# Pairing a minibinder with a strand of a GrpB family protein

An exposed β-strand poses two chemical problems: its backbone needs hydrogen-bond partners, and the side chains around it need complementary surfaces. On this target, a GrpB family protein from Bacillales, the strand was flanked by hydrophobic and charged residues. The effect of each mutation was inferred from predicted structures, so structures and outcomes alike were computed, not measured.

Target sequence: KPLIDMMIGVTDLQIIEKWIEALLKIGYEYVPKETPNRRFFRKGKWRAGTHHLHVYIYNSDEWKNNLLFRDFLIKHEWARKEYRELKEKLAATYPFNRVLYTKKKAPFIQRILELAKTQKN

Starting binder sequence: MILDILLRNGNSVVYISITYSGDEVSNEEVKEVIKILAEGFDGEVRVTKRSSKKKKKKKMSLSALLQLLEN

Predicted structure:
Amino acid sequence: KPLIDMMIGVTDLQIIEKWIEALLKIGYEYVPKETPNRRFFRKGKWRAGTHHLHVYIYNSDEWKNNLLFRDFLIKHEWARKEYRELKEKLAATYPFNRVLYTKKKAPFIQRILELAKTQKN
Amino acid sequence: MILDILLRNGNSVVYISITYSGDEVSNEEVKEVIKILAEGFDGEVRVTKRSSKKKKKKKMSLSALLQLLEN
């Protein structure tokens, strides 16, 4: 669970090259990407948990969908509860397979995105 | 609470959206990250602060933004 979650949209991912060394110096870890259009950094603290920095291409579908998913969960306690329960179940079922864990979350995420798009107002 | 920070210089954008509990950004490390992302920036800064009940938009300088985050 991140304590602070930052979603960063940039027009050109090359700008990240300016940031990598500085972020490492303040304790962030650059996590290898699985897709070419994302970057991810994380930092853990002894008692404060972790900080997540997610970088996307600004105004891309991926950027928009991730913000929409986040905003929906902020508004809807039932969705937060279902997502938490799903993550707990998948962590127990697949403790050593992060790829399958991520794949098994996708149907829930797509359902939330569909709801958010139809409930825009 | 969500704090949205838009850094724009012509067609170049860095948009930072921060989610945390509470009414204010209180994490010094968030300030350190913003300083890194905005290093050398010379352009427009717009800040939007959103909660479940209100939304407030404000233009400001980069230095004013950093001072706001001192808390």
């Amino acid at each position: 669970k991140p304590l602070i979650d930052m979603m960063i949209g940039v027009t050109d991912l090359q700008i990240i090259e300016k940031w990598i060394e500085a972020l490492l110096k303040i304790g962030y870890e650059y996590v290898p990407k699985e897709t070419p259009n994302r970057r991810f950094f994380r930092k853990g603290k002894w008692r404060a948990g972790t900080h997540h920095l997610h970088v996307y291409i600004y105004n891309s579908d991926e950027w928009k969908n991730n913000l929409l998913f986040r905003d929906f969960l902020i508004k809807h306690e039932w969705a937060r509860k279902e997502y938490r329960e799903l993550k707990e179940k998948l962590a127990a079922t697949y403790p050593f397979n992060r790829v399958l864990y991520t794949k098994k979350k996708a149907p829930f995420i797509q359902r939330i995105l569909e709801l958010a798009k139809t409930q825009k107002n | 609470m969500i704090l949205d920070i838009l850094l724009r210089n012509g067609n170049s954008v860095v948009y930072i959206s921060i989610t945390y509990s509470g009414d204010e950004v209180s994490n010094e490390e968030v300030k350190e990250v913003i300083k890194i992302l905005a290093e050398g920036f010379d352009g427009e800064v717009r800040v939007t602060k959103r909660s479940s009940k209100k939304k407030k938009k404000k233009k400001m300088s980069l230095s004013a933004l950093l001072q706001l985050l001192e808390n």

The 71-residue binder paired its second strand with target Asp5, Met7, Gly9 and Thr11, and laid its first helix beside target Trp19 and Tyr28. Every mutation was made in the binder, and each mutant was compared with the template, meaning the best design so far.

## Phenylalanine 41 to leucine

With phenylalanine 41 to leucine, predicted binding dropped sharply. Neither side chain at this loop position made steady contact with the target, though binder Val30 lost touch with target Met6. The contacts hardly explained so large a drop; the ring may have supported the binder's own fold.

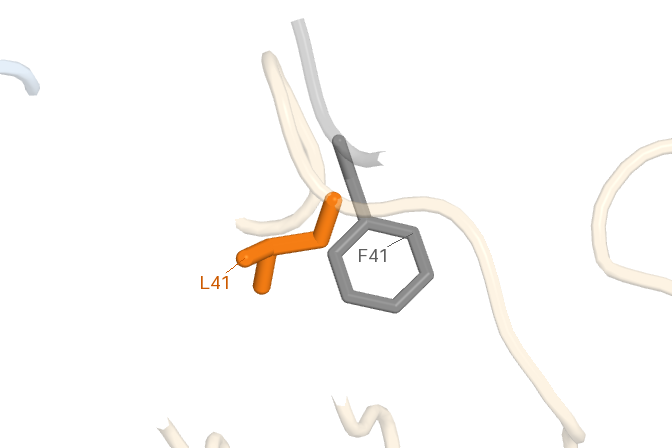
Binder phenylalanine 41 to leucine, old side chain in gray and new in orange, with no target residue (blue in other close-ups) near enough to draw. Dashes in these pictures mark polar contacts in a single prediction; only those that persist from model to model count as bonds in the text.

## Serine 17 to isoleucine, glutamate 29 to lysine, valine 33 to phenylalanine

Versus the template, this triple mutant was predicted to bind far worse. It could not be placed reliably on the target, so its contacts were unknown. Binder Ser17 had hydrogen-bonded to target Arg70, Glu29 had formed a salt bridge with target Lys43, and Val33 had nestled against target Met6, Tyr28 and Leu53. A lost hydroxyl, charge repulsion or crowding could each have contributed.

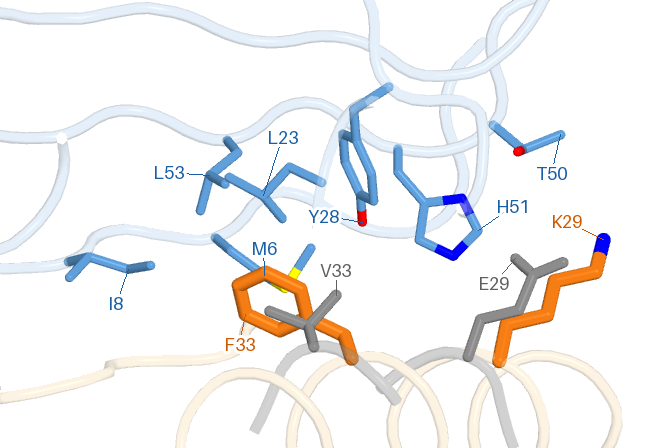
Binder valine 33 to phenylalanine and glutamate 29 to lysine, near target Met6, Tyr28, His51 and Leu53.

## Isoleucine 36 to alanine

For isoleucine 36 to alanine, the predicted verdict was unfavorable. From the first helix, binder Ile36 had covered target Trp19, Ala22, Leu23 and Ile26. Alanine reached only Ala22, probably leaving this hydrophobic patch underfilled.

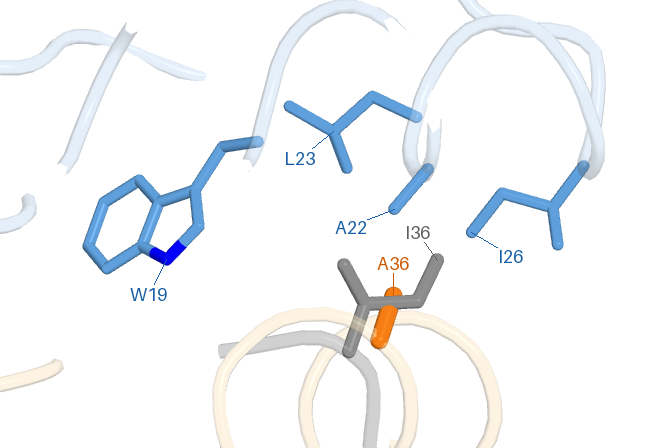
Binder isoleucine 36 to alanine, with target Trp19, Ala22, Leu23 and Ile26.

## Valine 13 to isoleucine, tyrosine 15 to glutamate, serine 17 to asparagine

With these three strand mutations, predicted binding stayed put, and the template was retained. The backbone hydrogen bonds survived, binder Ile13 kept valine's contacts, and Glu15 lay against target Tyr58 and Trp63 as tyrosine had. Binder Asn17 gave up the hydrogen bond to target Arg70 and touched target Leu67, while binder Asp4 gained a salt bridge to Arg70. Gains and losses may have cancelled.

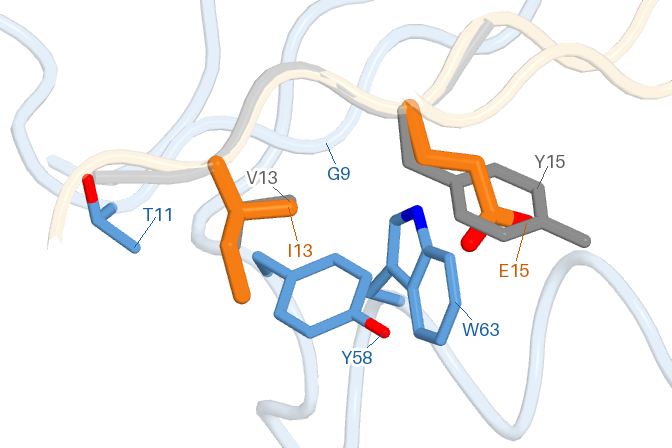
Binder tyrosine 15 to glutamate and valine 13 to isoleucine, with target Gly9, Thr11, Tyr58 and Trp63.

## Isoleucine 36 to phenylalanine

Against the template, isoleucine 36 to phenylalanine was expected to bind worse. The ring still met target Trp19, Ala22 and Leu23 but missed Ile26. With alanine also unfavorable, the patch seemed to need a branched aliphatic shape more than sheer bulk.

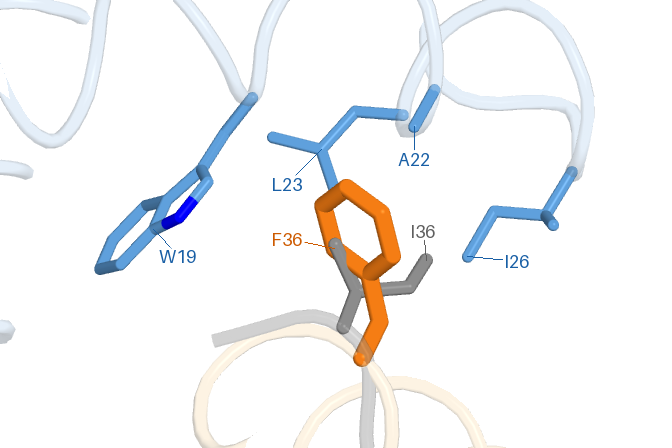
Binder isoleucine 36 to phenylalanine, with target Trp19, Ala22, Leu23 and Ile26.

## Valine 13 to isoleucine, arginine 46 to glutamate, leucine 68 to alanine

For this combination the predicted verdict was favorable, and it became the template. Binder Ile13 kept its hydrogen bonds to target Thr11 and its contact with Tyr58, though it no longer leaned on Thr11. Positions 46, in the third strand, and 68, in the second helix, had no lasting target contact before or after. Binder Glu29 newly touched and hydrogen-bonded to target Tyr28, which may have helped, but no single mutation could be credited.

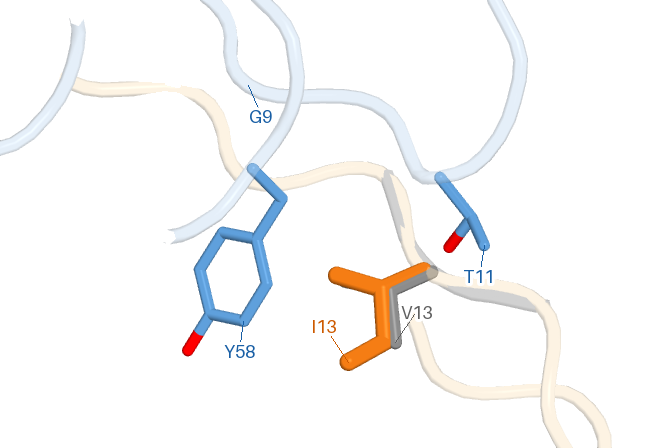
Binder valine 13 to isoleucine, with target Gly9, Thr11 and Tyr58.

## Glycine 40 to glutamine

With glycine 40 to glutamine, predicted binding went down. Neither loop residue engaged the target, but binder Glu29 switched its hydrogen bond from target Tyr28 to His51. Glycine allows backbone angles that strain other residues, so the cost may have arisen within the binder.

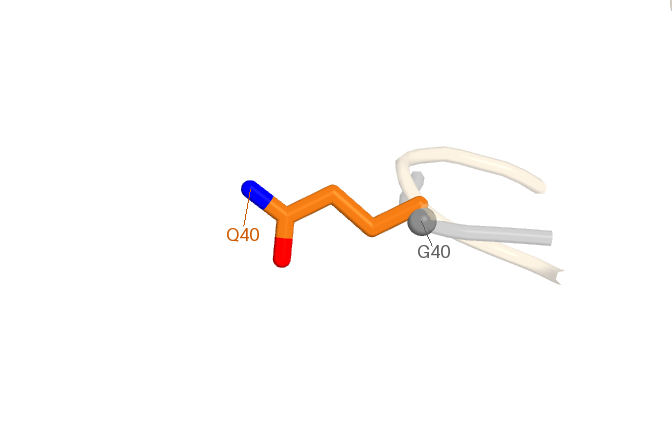
Binder glycine 40 to glutamine, with no target residue near enough to draw.

## Tyrosine 15 to threonine, serine 17 to leucine, glutamate 29 to threonine

Versus the template, this mutant was modelled as binding much more weakly. Binder Thr15 kept tyrosine's partners, and Leu17 traded the hydrogen bond to target Arg70 for contacts with target Met7, Trp63 and Leu67. On the helix, binder Thr29 retained only target His51, losing Tyr28 and the Lys43 salt bridge. The extra hydrophobic contact apparently could not repay the polar losses, though the three effects were inseparable.

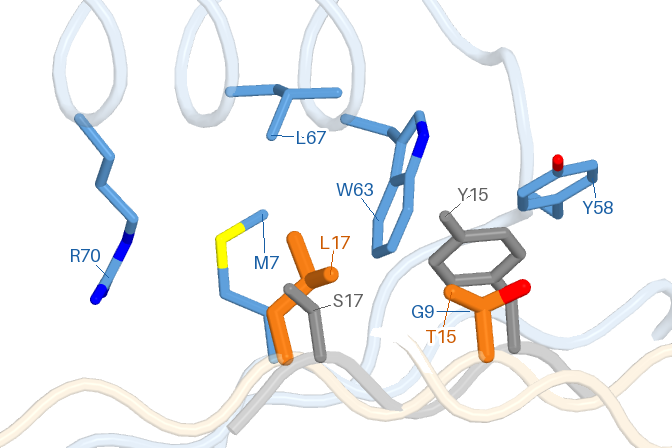
Binder tyrosine 15 to threonine and serine 17 to leucine, near target Met7, Tyr58, Trp63, Leu67 and Arg70.

## Isoleucine 36 to alanine, revisited

Looking at isoleucine 36 to alanine on the current template, the computed verdict was unfavorable. Alanine again kept only target Ala22. A new salt bridge from binder Glu32 to target Lys43 evidently did not make up for the uncovered patch.

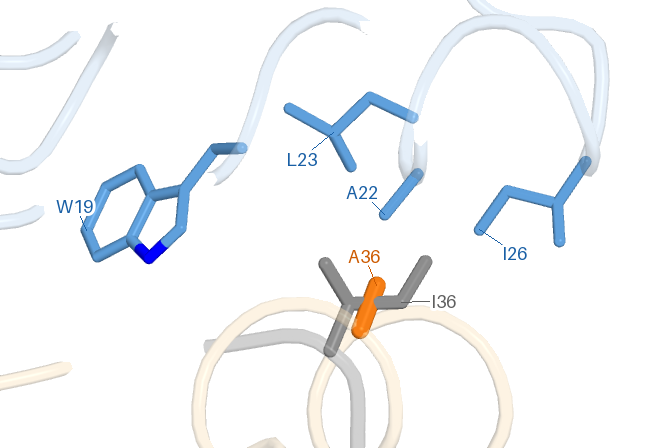
Binder isoleucine 36 to alanine in the current template, with target Trp19, Ala22, Leu23 and Ile26.

## Leucine 37 to isoleucine

With leucine 37 to isoleucine, predicted binding held steady, and leucine stayed. Both isomers reached from the helix to target Ile8 and Trp19, although binder Val14 lost contact with Trp19. The position of the branch seemed to matter little here.

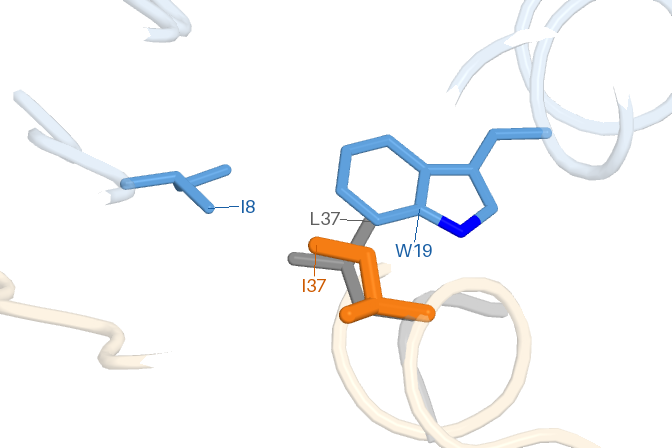
Binder leucine 37 to isoleucine, with target Ile8 and Trp19.

## Asparagine 11 to glutamine

Compared with the template, asparagine 11 to glutamine was predicted to bind about equally well, and it was not kept. Both loop amides only grazed target Thr11, so an extra methylene probably had little to act on.

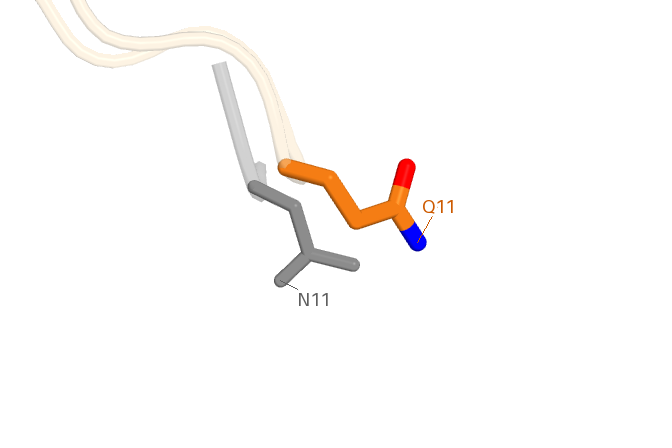
Binder asparagine 11 to glutamine, with no target residue near enough to draw.

## Valine 33 to tryptophan

For valine 33 to tryptophan, the modelled verdict was unfavorable. The indole kept target Met6 and Tyr28, added Ile4 and His51, and hydrogen-bonded to Tyr28. However, it lost target Leu53, and binder Glu29 lost Tyr28. The ring was probably too large for valine's niche and displaced a useful neighbor.

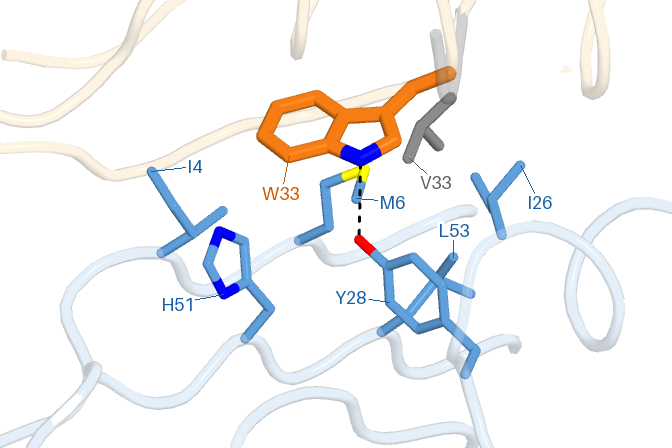
Binder valine 33 to tryptophan, near target Ile4, Met6, Tyr28, His51 and Leu53.

## Isoleucine 18 to serine

With isoleucine 18 to serine, predicted binding fell. Serine still touched target Met6, but offered a small polar group to a greasy side chain. Binder Thr19 lost its hydrogen bond to target Arg70, and binder Ser21 lost its backbone pairing with target Leu3. Isoleucine, a good strand former, may have steadied this end of the sheet.

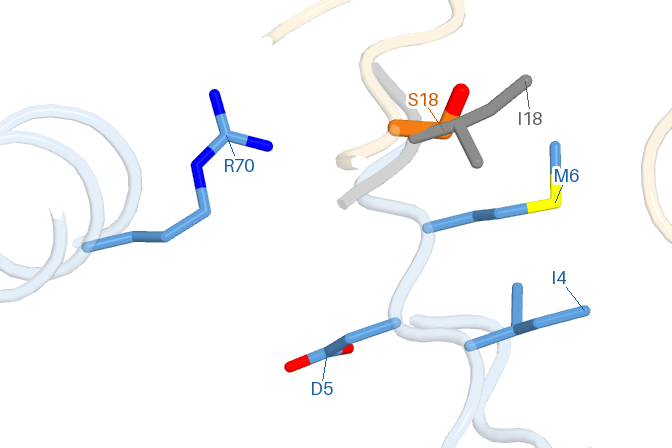
Binder isoleucine 18 to serine, with target Ile4, Asp5, Met6 and Arg70.

## Isoleucine 13 to valine, tyrosine 20 to phenylalanine, valine 33 to alanine

Versus the template, this mutant was expected to bind about as well, and the template stood. Binder Val13 again leaned on target Thr11, and Phe20 rested against target Ile4, where tyrosine had only brushed Leu3. Binder Ala33 kept target Met6 but lost Tyr28 and Leu53. The new strand contacts may have offset the smaller helix side chain.

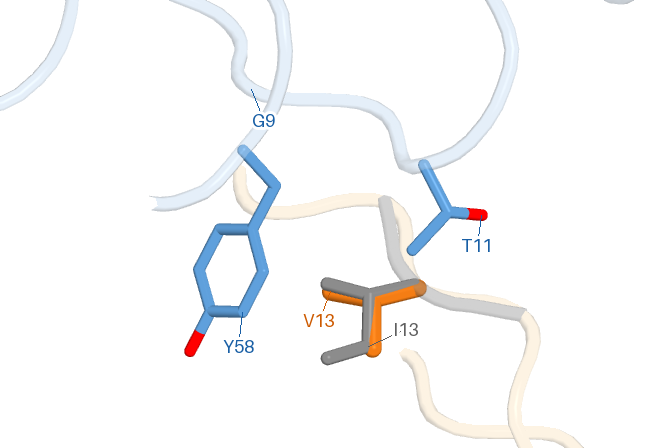
Binder isoleucine 13 to valine, with target Gly9, Thr11 and Tyr58.

## Isoleucine 16 to leucine, isoleucine 18 to leucine, arginine 50 to lysine

For these three conservative mutations, the predicted verdict was strongly unfavorable. Binder Leu16 met target Met6 and Ile8, where isoleucine had made only glancing contact, and Leu18 kept Met6. Binder Lys50 preserved the salt bridge to target Asp71, touched Ile74 and avoided arginine's close approach to target Arg70.

Those local changes looked harmless, but binder Ser21 lost its pairing with target Leu3, and binder Val25 left target Ile4. Removing β-branched residues may have loosened the strand, though Lys50 could not be ruled out.

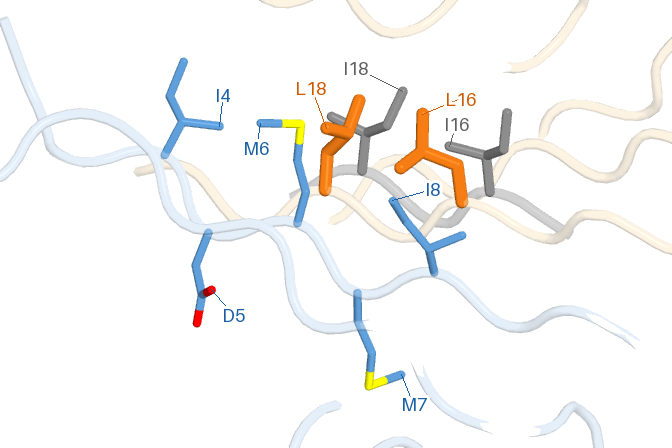
Binder isoleucines 16 and 18 to leucine, along target Ile4, Asp5, Met6, Met7 and Ile8.

## Glutamate 29 to aspartate

With glutamate 29 to aspartate, predicted binding went up, and the mutation was kept. Binder Asp29 preserved the salt bridge to target Lys43, the hydrogen bond to Tyr28 and the contact with His51, while no longer lying along Lys43. Binder Tyr20 also settled against target Ile4. The shorter acid may have held the same polar partners with less flexibility to give up.

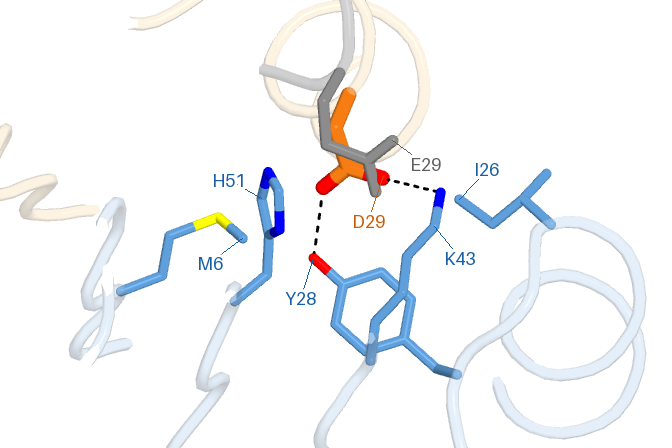
Binder glutamate 29 to aspartate, near target Tyr28, Lys43 and His51.

## What this target wanted from a binder

The best design carried valine 13 to isoleucine, glutamate 29 to aspartate, arginine 46 to glutamate and leucine 68 to alanine. It was predicted to bind far better than the start, with a confidently modelled interface.

Final binder sequence: MILDILLRNGNSIVYISITYSGDEVSNEDVKEVIKILAEGFDGEVEVTKRSSKKKKKKKMSLSALLQALEN

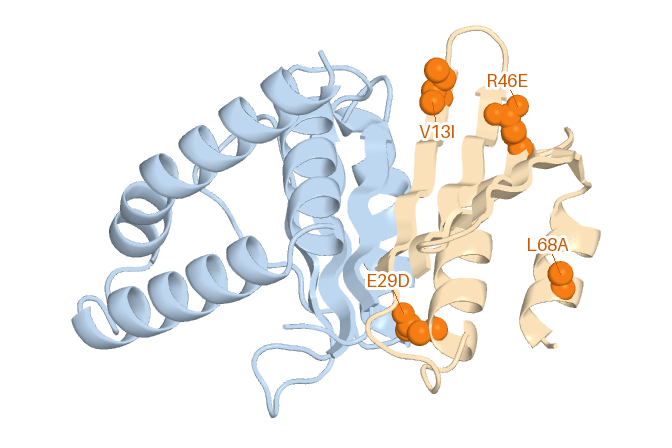
The final complex, with the target in pale blue, the binder in pale orange and the side chains that differ from the start as orange spheres.

The predictions favored a binder strand paired through positions 13, 15, 17, 19 and 21, running from target Thr11 to Leu3, with isoleucine at 18 against target Met6. In the best design, the hydroxyls of binder Ser17 and Thr19 faced target Arg70, and binder Arg50 paired with target Asp71.

On the binder's helix, they favored a short acid at 29 for target Lys43 and Tyr28, a small hydrophobic residue at 33, isoleucine at 36 for the patch around target Trp19, and leucine or isoleucine at 37.

They argued against aromatics at 33 and 36, alanine at 36, serine at 18, and the tested replacements of binder Gly40 and Phe41, even though neither steadily touched the target. Hydrophobic residues at 17 and loss of the acid at 29 also accompanied large predicted drops, but always occurred together, so that warning was less certain.